User: The target is a DUF2958 domain-containing protein from Bacteria, with this sequence: MMARYKERGYKMNLMTQELLAKFSKVGRQGNNPDPLVIAKFFNPCGRQTWLATEYDPQERMFFGYVSLFNTEHENEFGYFSLEDLLVLRIKPFGLAIERDLYFDPAPLSVVKKRETIY
The starting binder is an antibody Fv, each chain numbered sequentially from its own first residue: VH: QVHLVQSGSELKKPGASVKVSCKASGYTFNIYTIKWVRQAPGQGLEWMGWISIDLLVSAYAQGFTGRFVFSLDTSVDTAFLEISSLKTEDTGIYYCATKVVERSEEDPNVVKYSEVWGRGTLVTVSS VL: QSVLTQPPSASGTPGQSVNISCSGSSSNIGSNLVYWYQQLPGTAPKLLIYRNNKRASGVPDRFSGSKSDTSASLAISGLRSEDEADYYCATKDDSTGDYLFGGGTKLTVL

Predicted complex (target, then binder):
């Protein structure tokens, strides 16, 4: 029964109707050299950060700036699915990836300075 | 495994309505979206749109924003496509599909993707 | 009219390789992920390739995908008679926000 899905939904939700509406309102940002970052996902016990600028609800796919080791060479734009984030358990504690509930959307250049992400 | 079981063929006259069902069975824990696809006779595939199970929103591709309605009945794990004011050009096979993901046993931080499709429902509209 | 252009047919002999092309634009293939589907006669489509070049679960490694610029390609090596099917590329088009299928390619294994 599809209702079993809702029984596990009291944990932190990485996607919500409110957040979906924000992504939908902004739409594609491929023509914007400094796109608006709408959501931040992060490892609570490490430096891994995903700065989402676009979301495709059909495929549950984000596009954004990905910082795994926070080096200029390795930080890059890329695609990552909601499922990619949901399954990650990164050592040493294996905690789930979280969404920054207090994240204030801003252009990527502003977010990089604010978060010390190269 | 997840299976999508679709309702049987329909024969309709122009102006009637039809409601195609797509029942999910098996391990339905990771079903979040039902996608709908049409295939007219001898033609290619067309994306019609999708309905989100977890967010309870739907979207329709251009050309499907009028007479086509997606809905869910979670009490019976079933998605529906309703087509009103049927036209002869609505004749075709209607598929439902969903993405399925699972963790790799060897590395739990790696997912494997697949899709599960229903067998399709033939809707024939003729006068 | 399909925005994603595929050859209407392709052919090969058992054991050979074949490529099926999918030509698009900067607003679709150039900016978005490409998927490939197989449709055996009388059956539902089956996902072969997602995210440009990743094989779906259960898909043999003789199927591979690639993209470059505004074009994508499905490569099938070691052709078998059971590969005779229609093949479709798919991607999102930024101009509408909708997903599209290519027109399809009928592969014949001779």
């Amino acid at each position: 029964m599809m209702a079993r899905y809702k029984e596990r939904g009291y944990k932190m939700n990485l996607m919500t109707q409110e957040l979906l509406a924000k992504f939908s309102k902004v739409g594609r940002q491929g023509n914007n050299p400094d796109p608006l970052v709408i959501a931040k996902f992060f490892n609570p016990c490490g430096r891994q950060t995903w700065l989402a600028t676009e979301y495709d609800p059909q495929e549950r796919m984000f596009f954004g700036y990905v910082s795994l080791f926070n080096t200029e060479h390795e930080n890059e734009f890329g695609y990552f699915s909601l499922e990619d984030l949901l399954v990650l358990r990164i050592k040493p504690f294996g905690l789930a990836i979280e969404r920054d509930l207090y994240f204030d959307p801003a252009p990527l250049s502003v977010v990089k300075k604010r978060e010390t992400i190269y | 495994q997840v299976h999508l079981v679709q309702s049987g063929s329909e024969l309709k006259k122009p102006g009637a309505s039809v409601k195609v069902s797509c029942k999910a069975s098996g391990y339905t824990f990771n079903i979040y979206t039902i996608k709908w696809v049409r295939q007219a006779p001898g033609q290619g595939l067309e994306w019609m749109g999708w309905i989100s199970i977890d967010l309870l929103v739907s979207a329709y591709a251009q050309g499907f924003t009028g007479r086509f309605v997606f809905s869910l009945d979670t009490s019976v794990d079933t998605a529906f496509l309703e087509i009103s004011s049927l036209k002869t050009e609505d004749t075709g096979i209607y598929y439902c599909a969903t993405k399925v993901v699972e963790r790799s046993e060897e590395d739990p931080n790696v997912v494997k993707y697949s899709e599960v499709w229903g067998r399709g429902t033939l809707v024939t509209v003729s006068s | 009219q399909s925005v994603l252009t595929q050859p209407p047919s392709a052919s090969g002999t058992p054991g050979q390789s074949v490529n099926i092309s999918c030509s698009g634009s900067s607003s679709n293939i150039g900016s978005n992920l490409v998927y490939w589907y197989q449709q055996l006669p009388g059956t539902a489509p089956k996902l072969l390739i997602y995210r440009n070049n990743k094989r779906a679960s259960g898909v043999p490694d003789r199927f591979s995908g690639s993209k470059s610029d505004t074009s994508a390609s499905l490569a099938i090596s070691g052709l078998r008679s059971e590969d005779e099917a229609d093949y479709y590329c798919a991607t999102k088009d930024d101009s509408t926000g909708d997903y599209l299928f290519g027109g399809g390619t009928k592969l014949t294994v001779l």

Advisor: Every structure and binding outcome discussed here is computed; the effects are plausible, but none has been measured.

User: The first candidate is H:N30Q + H:D54V. H:Asn30, in CDR-H1, makes only slight contact with target Arg8, while H:Asp54, in CDR-H2, forms a salt bridge with target Arg60. Would you expect this pair to help the binder engage the target?

Advisor: No, it should hinder engagement, and by a large margin in the predictions, so the starting design remains the best so far. The modelled binder settles in a different pose, where H:Gln30 grazes target Tyr79 and H:Val54 lightly touches target Trp50 and Leu68. Valine has no charge to offer Arg60, which probably contributes, though the two substitutions can't be separated here.

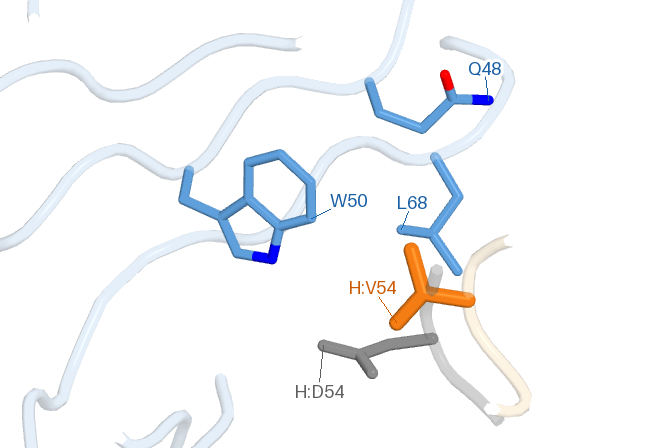
Close-up of H:D54V with the old binder laid onto the new pose, old side chain in gray, new one in orange, and target Gln48, Trp50 and Leu68 in blue. The close-ups each come from a single predicted structure, whose polar contacts are dashed; the text counts only contacts that most of the models share.

User: Next is H:D54E + H:R103P. H:Asp54 has that salt bridge with target Arg60. H:Arg103, in CDR-H3, uses its side chain to hydrogen-bond the backbone of target Val87 and also packs against Val87, although it lies near the like-charged target Arg89. What does this do to the binder's affinity for the target?

Advisor: It is predicted to lower it, so neither substitution is kept. H:Glu54 still pairs with Arg60, as its matching charge would suggest. H:Pro103 holds no steady contact with the target, and H:Phe29 no longer packs on target Arg4. The likelier weak point is position 103, since proline can't replace arginine's polar, charged side chain, but this candidate alone doesn't prove it.

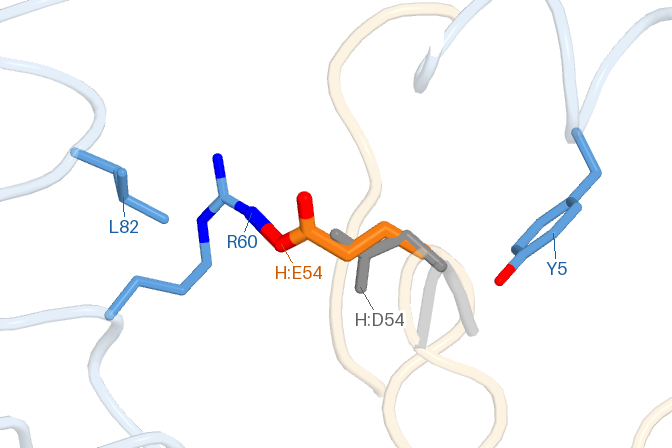
Close-up of H:D54E with target Tyr5, Arg60 and Leu82.

User: Now H:Y32L + H:D54N. H:Tyr32, in CDR-H1, packs against target Arg8 and Arg60, and H:Asp54 pairs with the same Arg60. In which direction does the change push binding?

Advisor: Downward, and strongly, according to the predictions; the starting design still leads. The model gives no dependable placement for this candidate, so there are no new contacts to interpret. One plausible reading is that Arg60 loses an aromatic neighbor and a negative charge together, but the share of each is unknown.

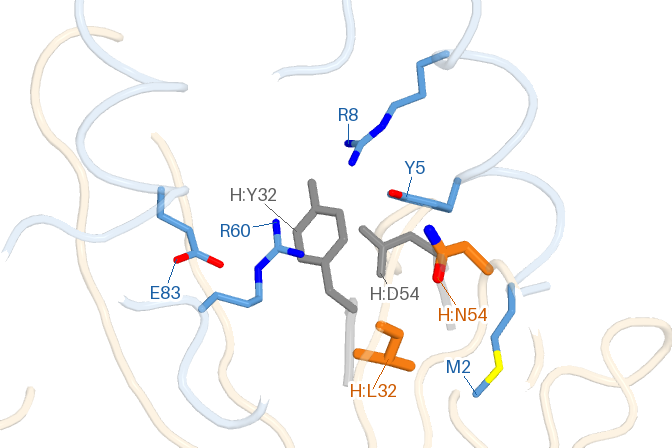
Close-up of H:D54N and H:Y32L, with the variant laid onto the earlier design's pose, beside target Met2, Tyr5, Arg8, Arg60 and Glu83.

User: I would be grateful to learn whether the H:W50L + L:Y99F variant is expected to keep, gain or lose binding. H:Trp50, in CDR-H2, packs on target Pro57 and Gln58. L:Tyr99, in CDR-L3, hydrogen-bonds target Asp56 and packs on Asp56, Gln58 and Glu59.

Advisor: It is likely to lose a great deal of binding, by the predictions, and it is set aside. Again the modelled placement is too uncertain to read contacts from. Both changes affect the stretch from Asp56 to Glu59: leucine is smaller than tryptophan and not aromatic, and phenylalanine lacks tyrosine's hydroxyl. Either loss could matter, and this pairing doesn't say which does.

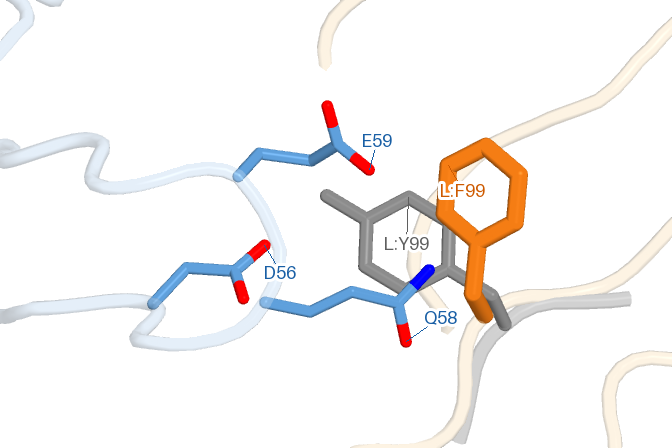
Close-up of L:Y99F, with the variant laid onto the earlier design's pose, beside target Asp56, Gln58 and Glu59.

User: Were the binder to carry H:G26E + L:K92S, how would it fare against the best design so far? H:Gly26, in CDR-H1, makes minimal contact with target Arg4. L:Lys92, in CDR-L3, sits close to target Arg28, positive beside positive.

Advisor: Likely much worse, the predictions say, so the starting design stays in front. That may surprise, because the pair adds a negative charge near one arginine and removes a positive charge near another. With no reliable modelled pose, the contacts can't explain the result or assign it to either substitution.

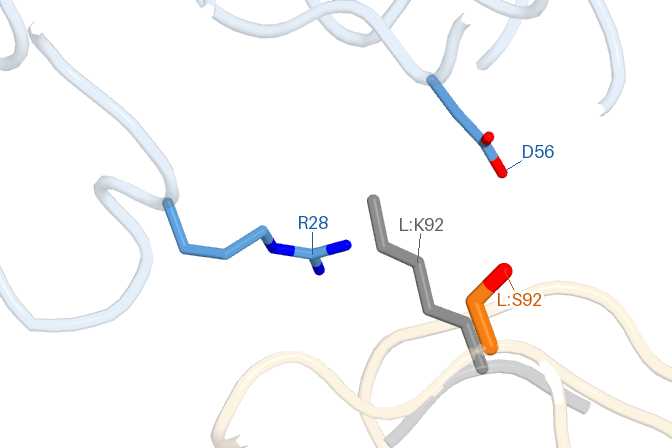
Close-up of L:K92S, with the variant laid onto the earlier design's pose, beside target Arg28 and Asp56.

User: Consider H:D54Y alone, which replaces the acid that pairs with target Arg60. Claim: this variant and the best design so far bind the target about equally. True or false?

Advisor: False; the variant is predicted to bind worse, and it is not kept. The binder is modelled in a different pose, with H:Tyr54 packing on target Leu68 instead of pairing with Arg60. Tyrosine brings bulk and aromaticity but no negative charge, which probably makes it a poor stand-in for aspartate here.

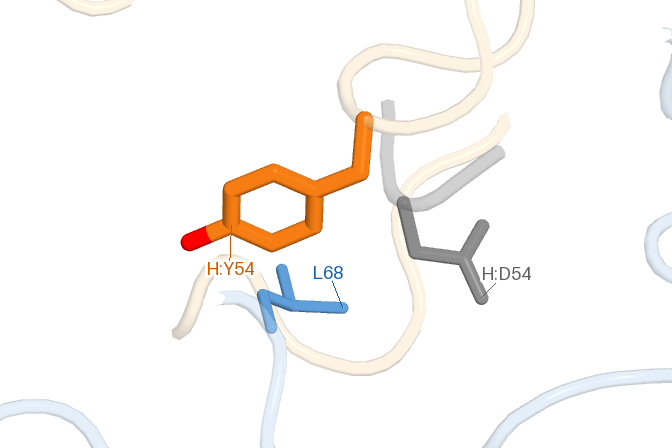
Close-up of H:D54Y, with the old binder laid onto the new pose, beside target Leu68.

User: H:D54E returns, this time as H:D54E + H:V111A. H:Asp54 pairs with target Arg60, and H:Val111, in CDR-H3, packs on target Val87. Would you expect this to help the binder engage the target?

Advisor: Neither help nor harm: predicted engagement seems unaffected, and the starting design is retained. H:Glu54 keeps the salt bridge with Arg60, and H:Ala111 still packs on Val87, so the smaller nonpolar side chain appears sufficient. H:Phe29 again loses its packing on target Arg4, here without an overall predicted penalty. That strengthens the suspicion that H:R103P was the costly half of the earlier pair.

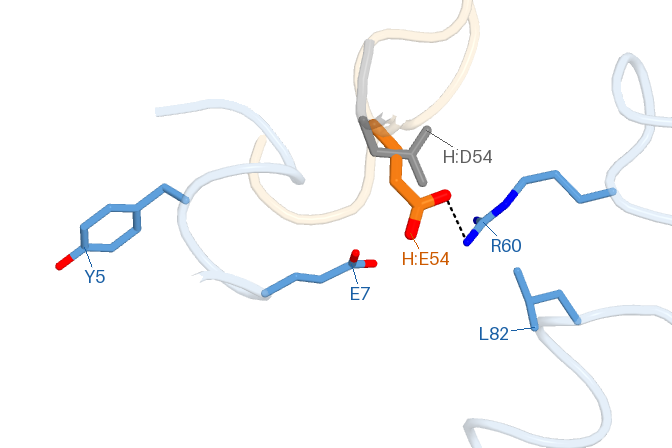
Close-up of H:D54E with target Tyr5, Glu7, Arg60 and Leu82.

User: What does L:Y99F by itself do to the binder's affinity? L:Tyr99 has its hydrogen bond to target Asp56 and its packing on Asp56, Gln58 and Glu59.

Advisor: It is predicted to lower it, so tyrosine stays. L:Phe99 only skims Gln58 and Glu59. H:Trp47 gains packing on Gln58, but H:Lys35 gives up its own packing there and H:Phe29 leaves target Arg4. The missing hydroxyl, and with it the bond to Asp56, is the simplest explanation. The H:W50L + L:Y99F pair fared worse still, which hints that H:Trp50 matters too.

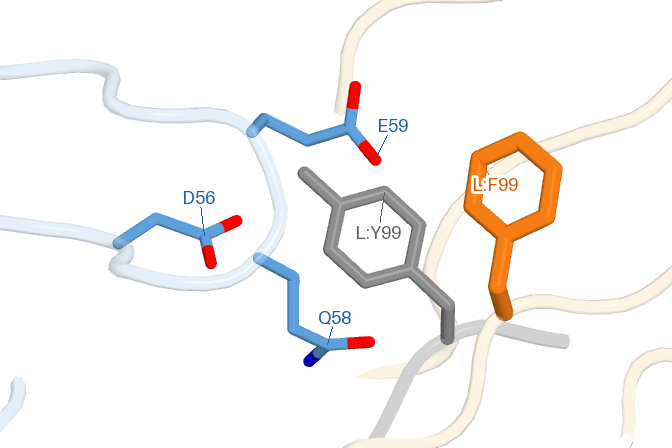
Close-up of L:Y99F with target Asp56, Gln58 and Glu59.

User: In which direction does H:D54G push binding? It strips the side chain that pairs with target Arg60.

Advisor: Downward, by a large predicted margin, and the starting design holds its place. No trustworthy pose emerges, so new contacts can't be described. Since this is a single substitution, the predicted loss does belong to position 54, and glycine's lack of any charged side chain is the likely reason.

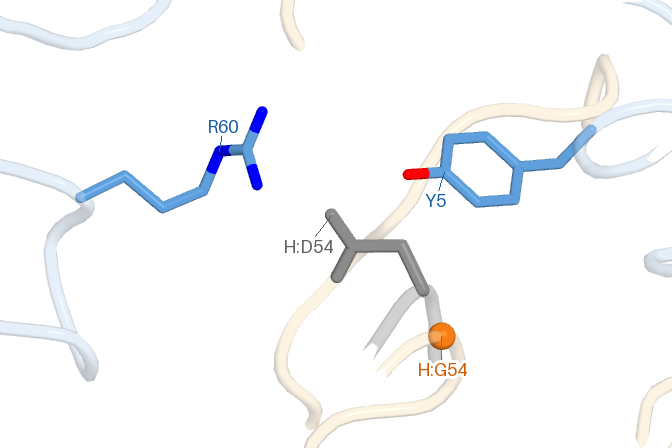
Close-up of H:D54G, with the variant laid onto the earlier design's pose, beside target Tyr5 and Arg60.

User: Is the L:K92R variant expected to keep, gain or lose binding? L:Lys92 is the residue in CDR-L3 that lies near the like-charged target Arg28.

Advisor: It is likely to gain binding, in the predictions, so L:K92R is carried forward. L:Arg92 remains close to Arg28, so the like-charge proximity persists, but it now also packs on target Asp56. A larger, positively charged side chain beside an acidic residue plausibly accounts for the gain.

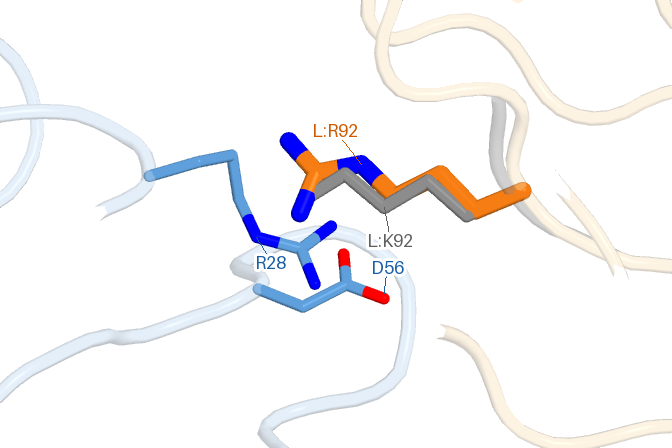
Close-up of L:K92R with target Arg28 and Asp56.

User: With L:Arg92 in place, how would the binder fare if it also carried H:K35F? H:Lys35, in CDR-H1, packs on target Gln58 and forms a salt bridge with target Glu59.

Advisor: Likely far worse than the best design so far, as modelled, so lysine is retained. H:Phe35 finds no steady contact. H:Lys99 switches its salt bridge from target Glu83 to Glu59, and L:Tyr35 hydrogen-bonds Glu59, yet these shifts don't rescue the prediction. Phenylalanine can't supply the positive charge that suits Glu59, which is probably the main problem.

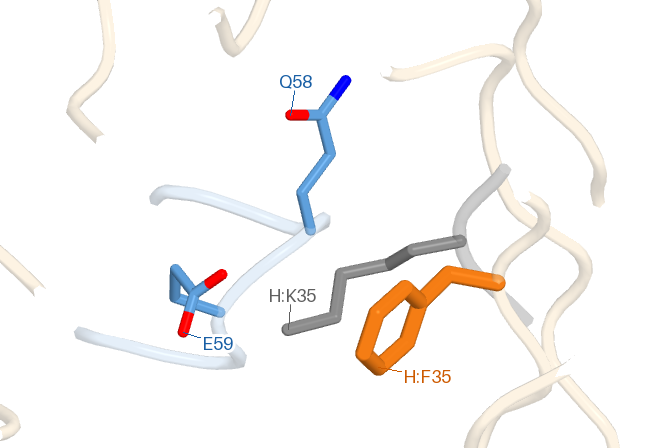
Close-up of H:K35F with target Gln58 and Glu59.

User: Take H:I31V, in CDR-H1, where H:Ile31 makes only faint contact with target Met2. Claim: this variant and the best design so far bind about equally. True or false?

Advisor: True, about equally, by prediction, so the substitution isn't adopted. H:Val31 packs on Met2 and shares a backbone-to-backbone hydrogen bond with target Ala3, and H:Tyr32 also packs on Ala3. Against that, H:Phe29 loses target Arg4. Isoleucine and valine are both nonpolar and similar in size, so a near-neutral result is unsurprising.

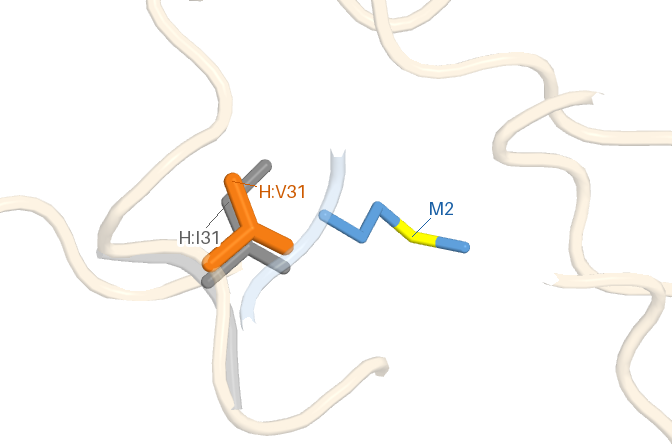
Close-up of H:I31V with target Met2.

User: Next comes H:T33V + H:L55F. H:Thr33, in CDR-H1, lightly touches target Pro57, Gln58 and Arg60. H:Leu55, in CDR-H2, packs on target Thr16 and Leu20. Would you expect the pair to help?

Advisor: Yes, it should help, according to the predictions, and both substitutions join L:K92R in the best design so far. H:Val33 packs on Arg60, while H:Phe55 packs across Met15, Thr16, Gln17 and Leu20. H:Thr74 gains packing on target Met2, though H:Val57 drops its contact with Leu20. The larger aromatic side chain at 55 plausibly contributes by covering more of the target, but the credit can't be divided between the two.

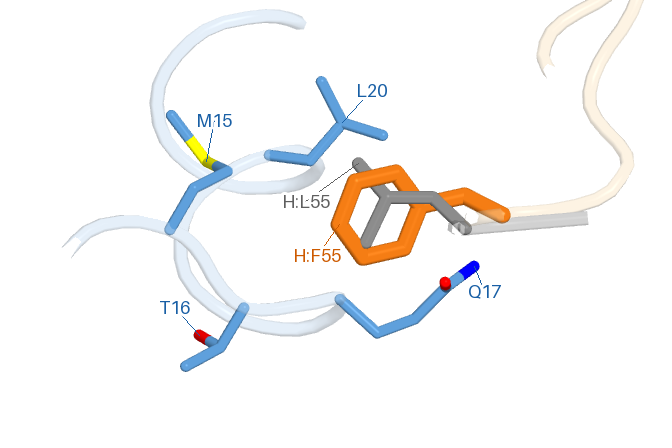
Close-up of H:L55F with target Met15, Thr16, Gln17 and Leu20.

User: On that design, what does H:Y32F + H:I53F do to affinity? H:Tyr32 hydrogen-bonds target Arg8 and packs on Arg60, and H:Ile53, in CDR-H2, packs on target Met2.

Advisor: Nothing meaningful; predicted affinity holds steady, and neither substitution is taken up. H:Phe32 still packs on Arg60 but, without a hydroxyl, loses the bond to Arg8. H:Phe53 packs on target Met1 instead of Met2, and H:Thr74 lets go of Met2. Keeping an aromatic ring against Arg60 may be what preserves the balance, though a small loss at one position could be hidden by a gain at the other.

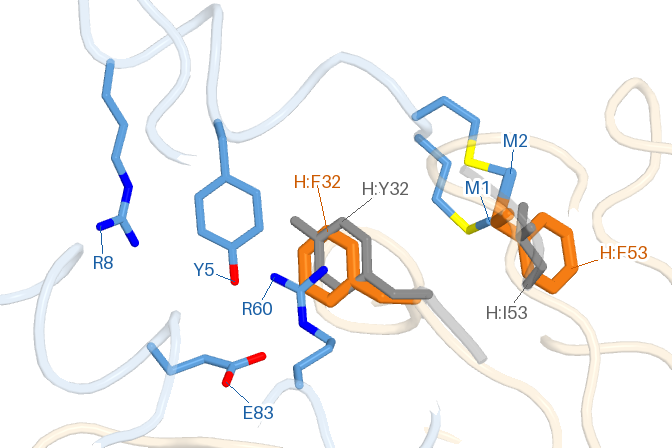
Close-up of H:Y32F and H:I53F with target Met1, Met2, Tyr5, Arg8, Arg60 and Glu83.

User: Now H:Y113W + L:D94N. H:Tyr113, in CDR-H3, hydrogen-bonds target Ser81, and L:Asp94, in CDR-L3, forms a salt bridge with target Arg28. In which direction does this push binding?

Advisor: Upward, in the predictions, so both are carried forward. H:Trp113 packs on target Met61 in place of the bond to Ser81, and L:Asn94 keeps hold of Arg28 through a hydrogen bond. There are losses as well: H:Asp54 no longer shows its salt bridge with Arg60, and H:Thr74 leaves Met2. Tryptophan's large aromatic surface against a nonpolar methionine is a plausible source of the gain, but the pair was not split.

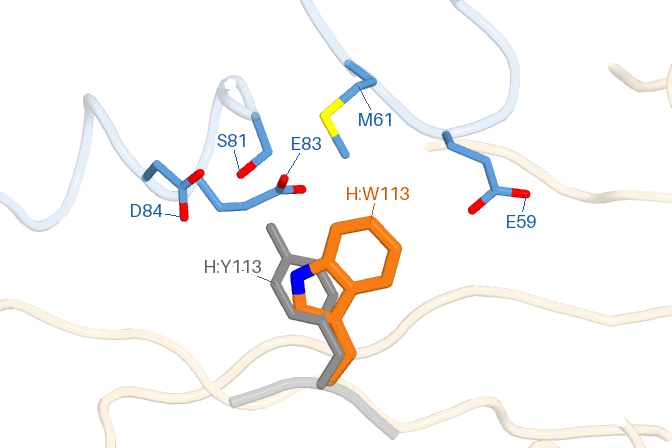
Close-up of H:Y113W with target Glu59, Met61, Ser81, Glu83 and Asp84.

User: And L:Y99E, on that improved design? L:Tyr99 still hydrogen-bonds target Asp56 and packs on Asp56, Gln58 and Glu59. Is the variant expected to keep, gain or lose binding?

Advisor: It is likely to lose binding heavily, by the predictions, so tyrosine remains. The modelled pose shifts. L:Glu99 hydrogen-bonds Gln58 but sits near the like-charged Glu59, H:Val33 loses Arg60, and H:Lys35 loses its salt bridge with Glu59. Putting a negative charge into an already acidic patch is the likely fault.

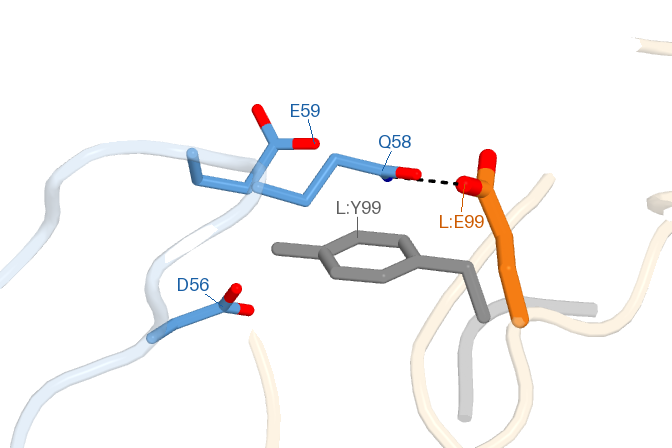
Close-up of L:Y99E with target Asp56, Gln58 and Glu59.

User: Which design is the best overall, then?

Advisor: It is the one carrying L:K92R, H:T33V, H:L55F, H:Y113W and L:D94N, and it is predicted to bind far better than the starting design. In its final model, L:Arg92 also forms a salt bridge with target Asp56.
The final sequence: VH: QVHLVQSGSELKKPGASVKVSCKASGYTFNIYVIKWVRQAPGQGLEWMGWISIDFLVSAYAQGFTGRFVFSLDTSVDTAFLEISSLKTEDTGIYYCATKVVERSEEDPNVVKWSEVWGRGTLVTVSS VL: QSVLTQPPSASGTPGQSVNISCSGSSSNIGSNLVYWYQQLPGTAPKLLIYRNNKRASGVPDRFSGSKSDTSASLAISGLRSEDEADYYCATRDNSTGDYLFGGGTKLTVL

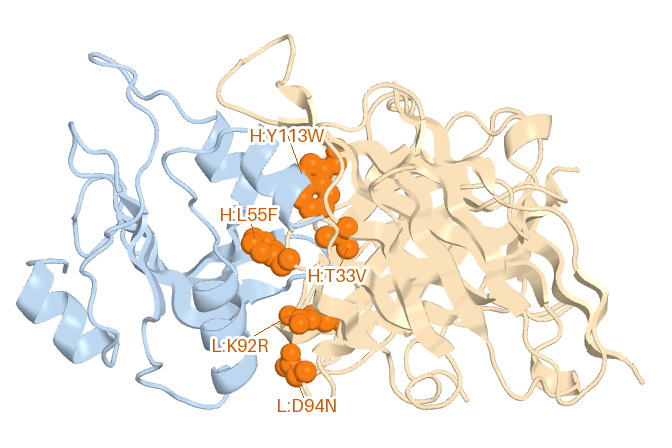
The whole final complex, with the target in pale blue, the binder in pale orange, and the side chains that differ from the start shown as orange spheres.

User: What does this target want from a binder?

Advisor: The predictions favor matching its charges first. Around target Asp56, Gln58 and Glu59, they favor tyrosine at L:99, where losing the hydroxyl hurts and adding a negative charge hurts more. They also favor a positive charge at H:35 to meet Glu59, and arginine over lysine at L:92, near Asp56. H:Trp50 probably deserves to stay, though its replacement was only tried alongside L:Y99F.

At H:54, an acid is the safer choice. Glycine and tyrosine are each predicted to hurt on their own, valine and asparagine did so in pairs, and glutamate was tolerated beside H:V111A. Some doubt remains, because the final model no longer shows the salt bridge to Arg60. At H:32, an aromatic residue looks prudent: phenylalanine held steady alongside H:I53F, whereas leucine appeared only in a poor pair.

Nonpolar and aromatic bulk seems to suit two other areas: phenylalanine at H:55 over Met15, Thr16, Gln17 and Leu20, and tryptophan at H:113 against Met61. Each arrived with a partner, H:T33V and L:D94N respectively, so their separate value is unproven. Positions H:31 and H:111 look more forgiving of small nonpolar side chains, the latter judged only alongside H:D54E.

What to avoid, on these predictions, is negative charge at L:99, loss of the positive charge at H:35, loss of the acid at H:54, and probably proline at H:103, where arginine reaches Val87.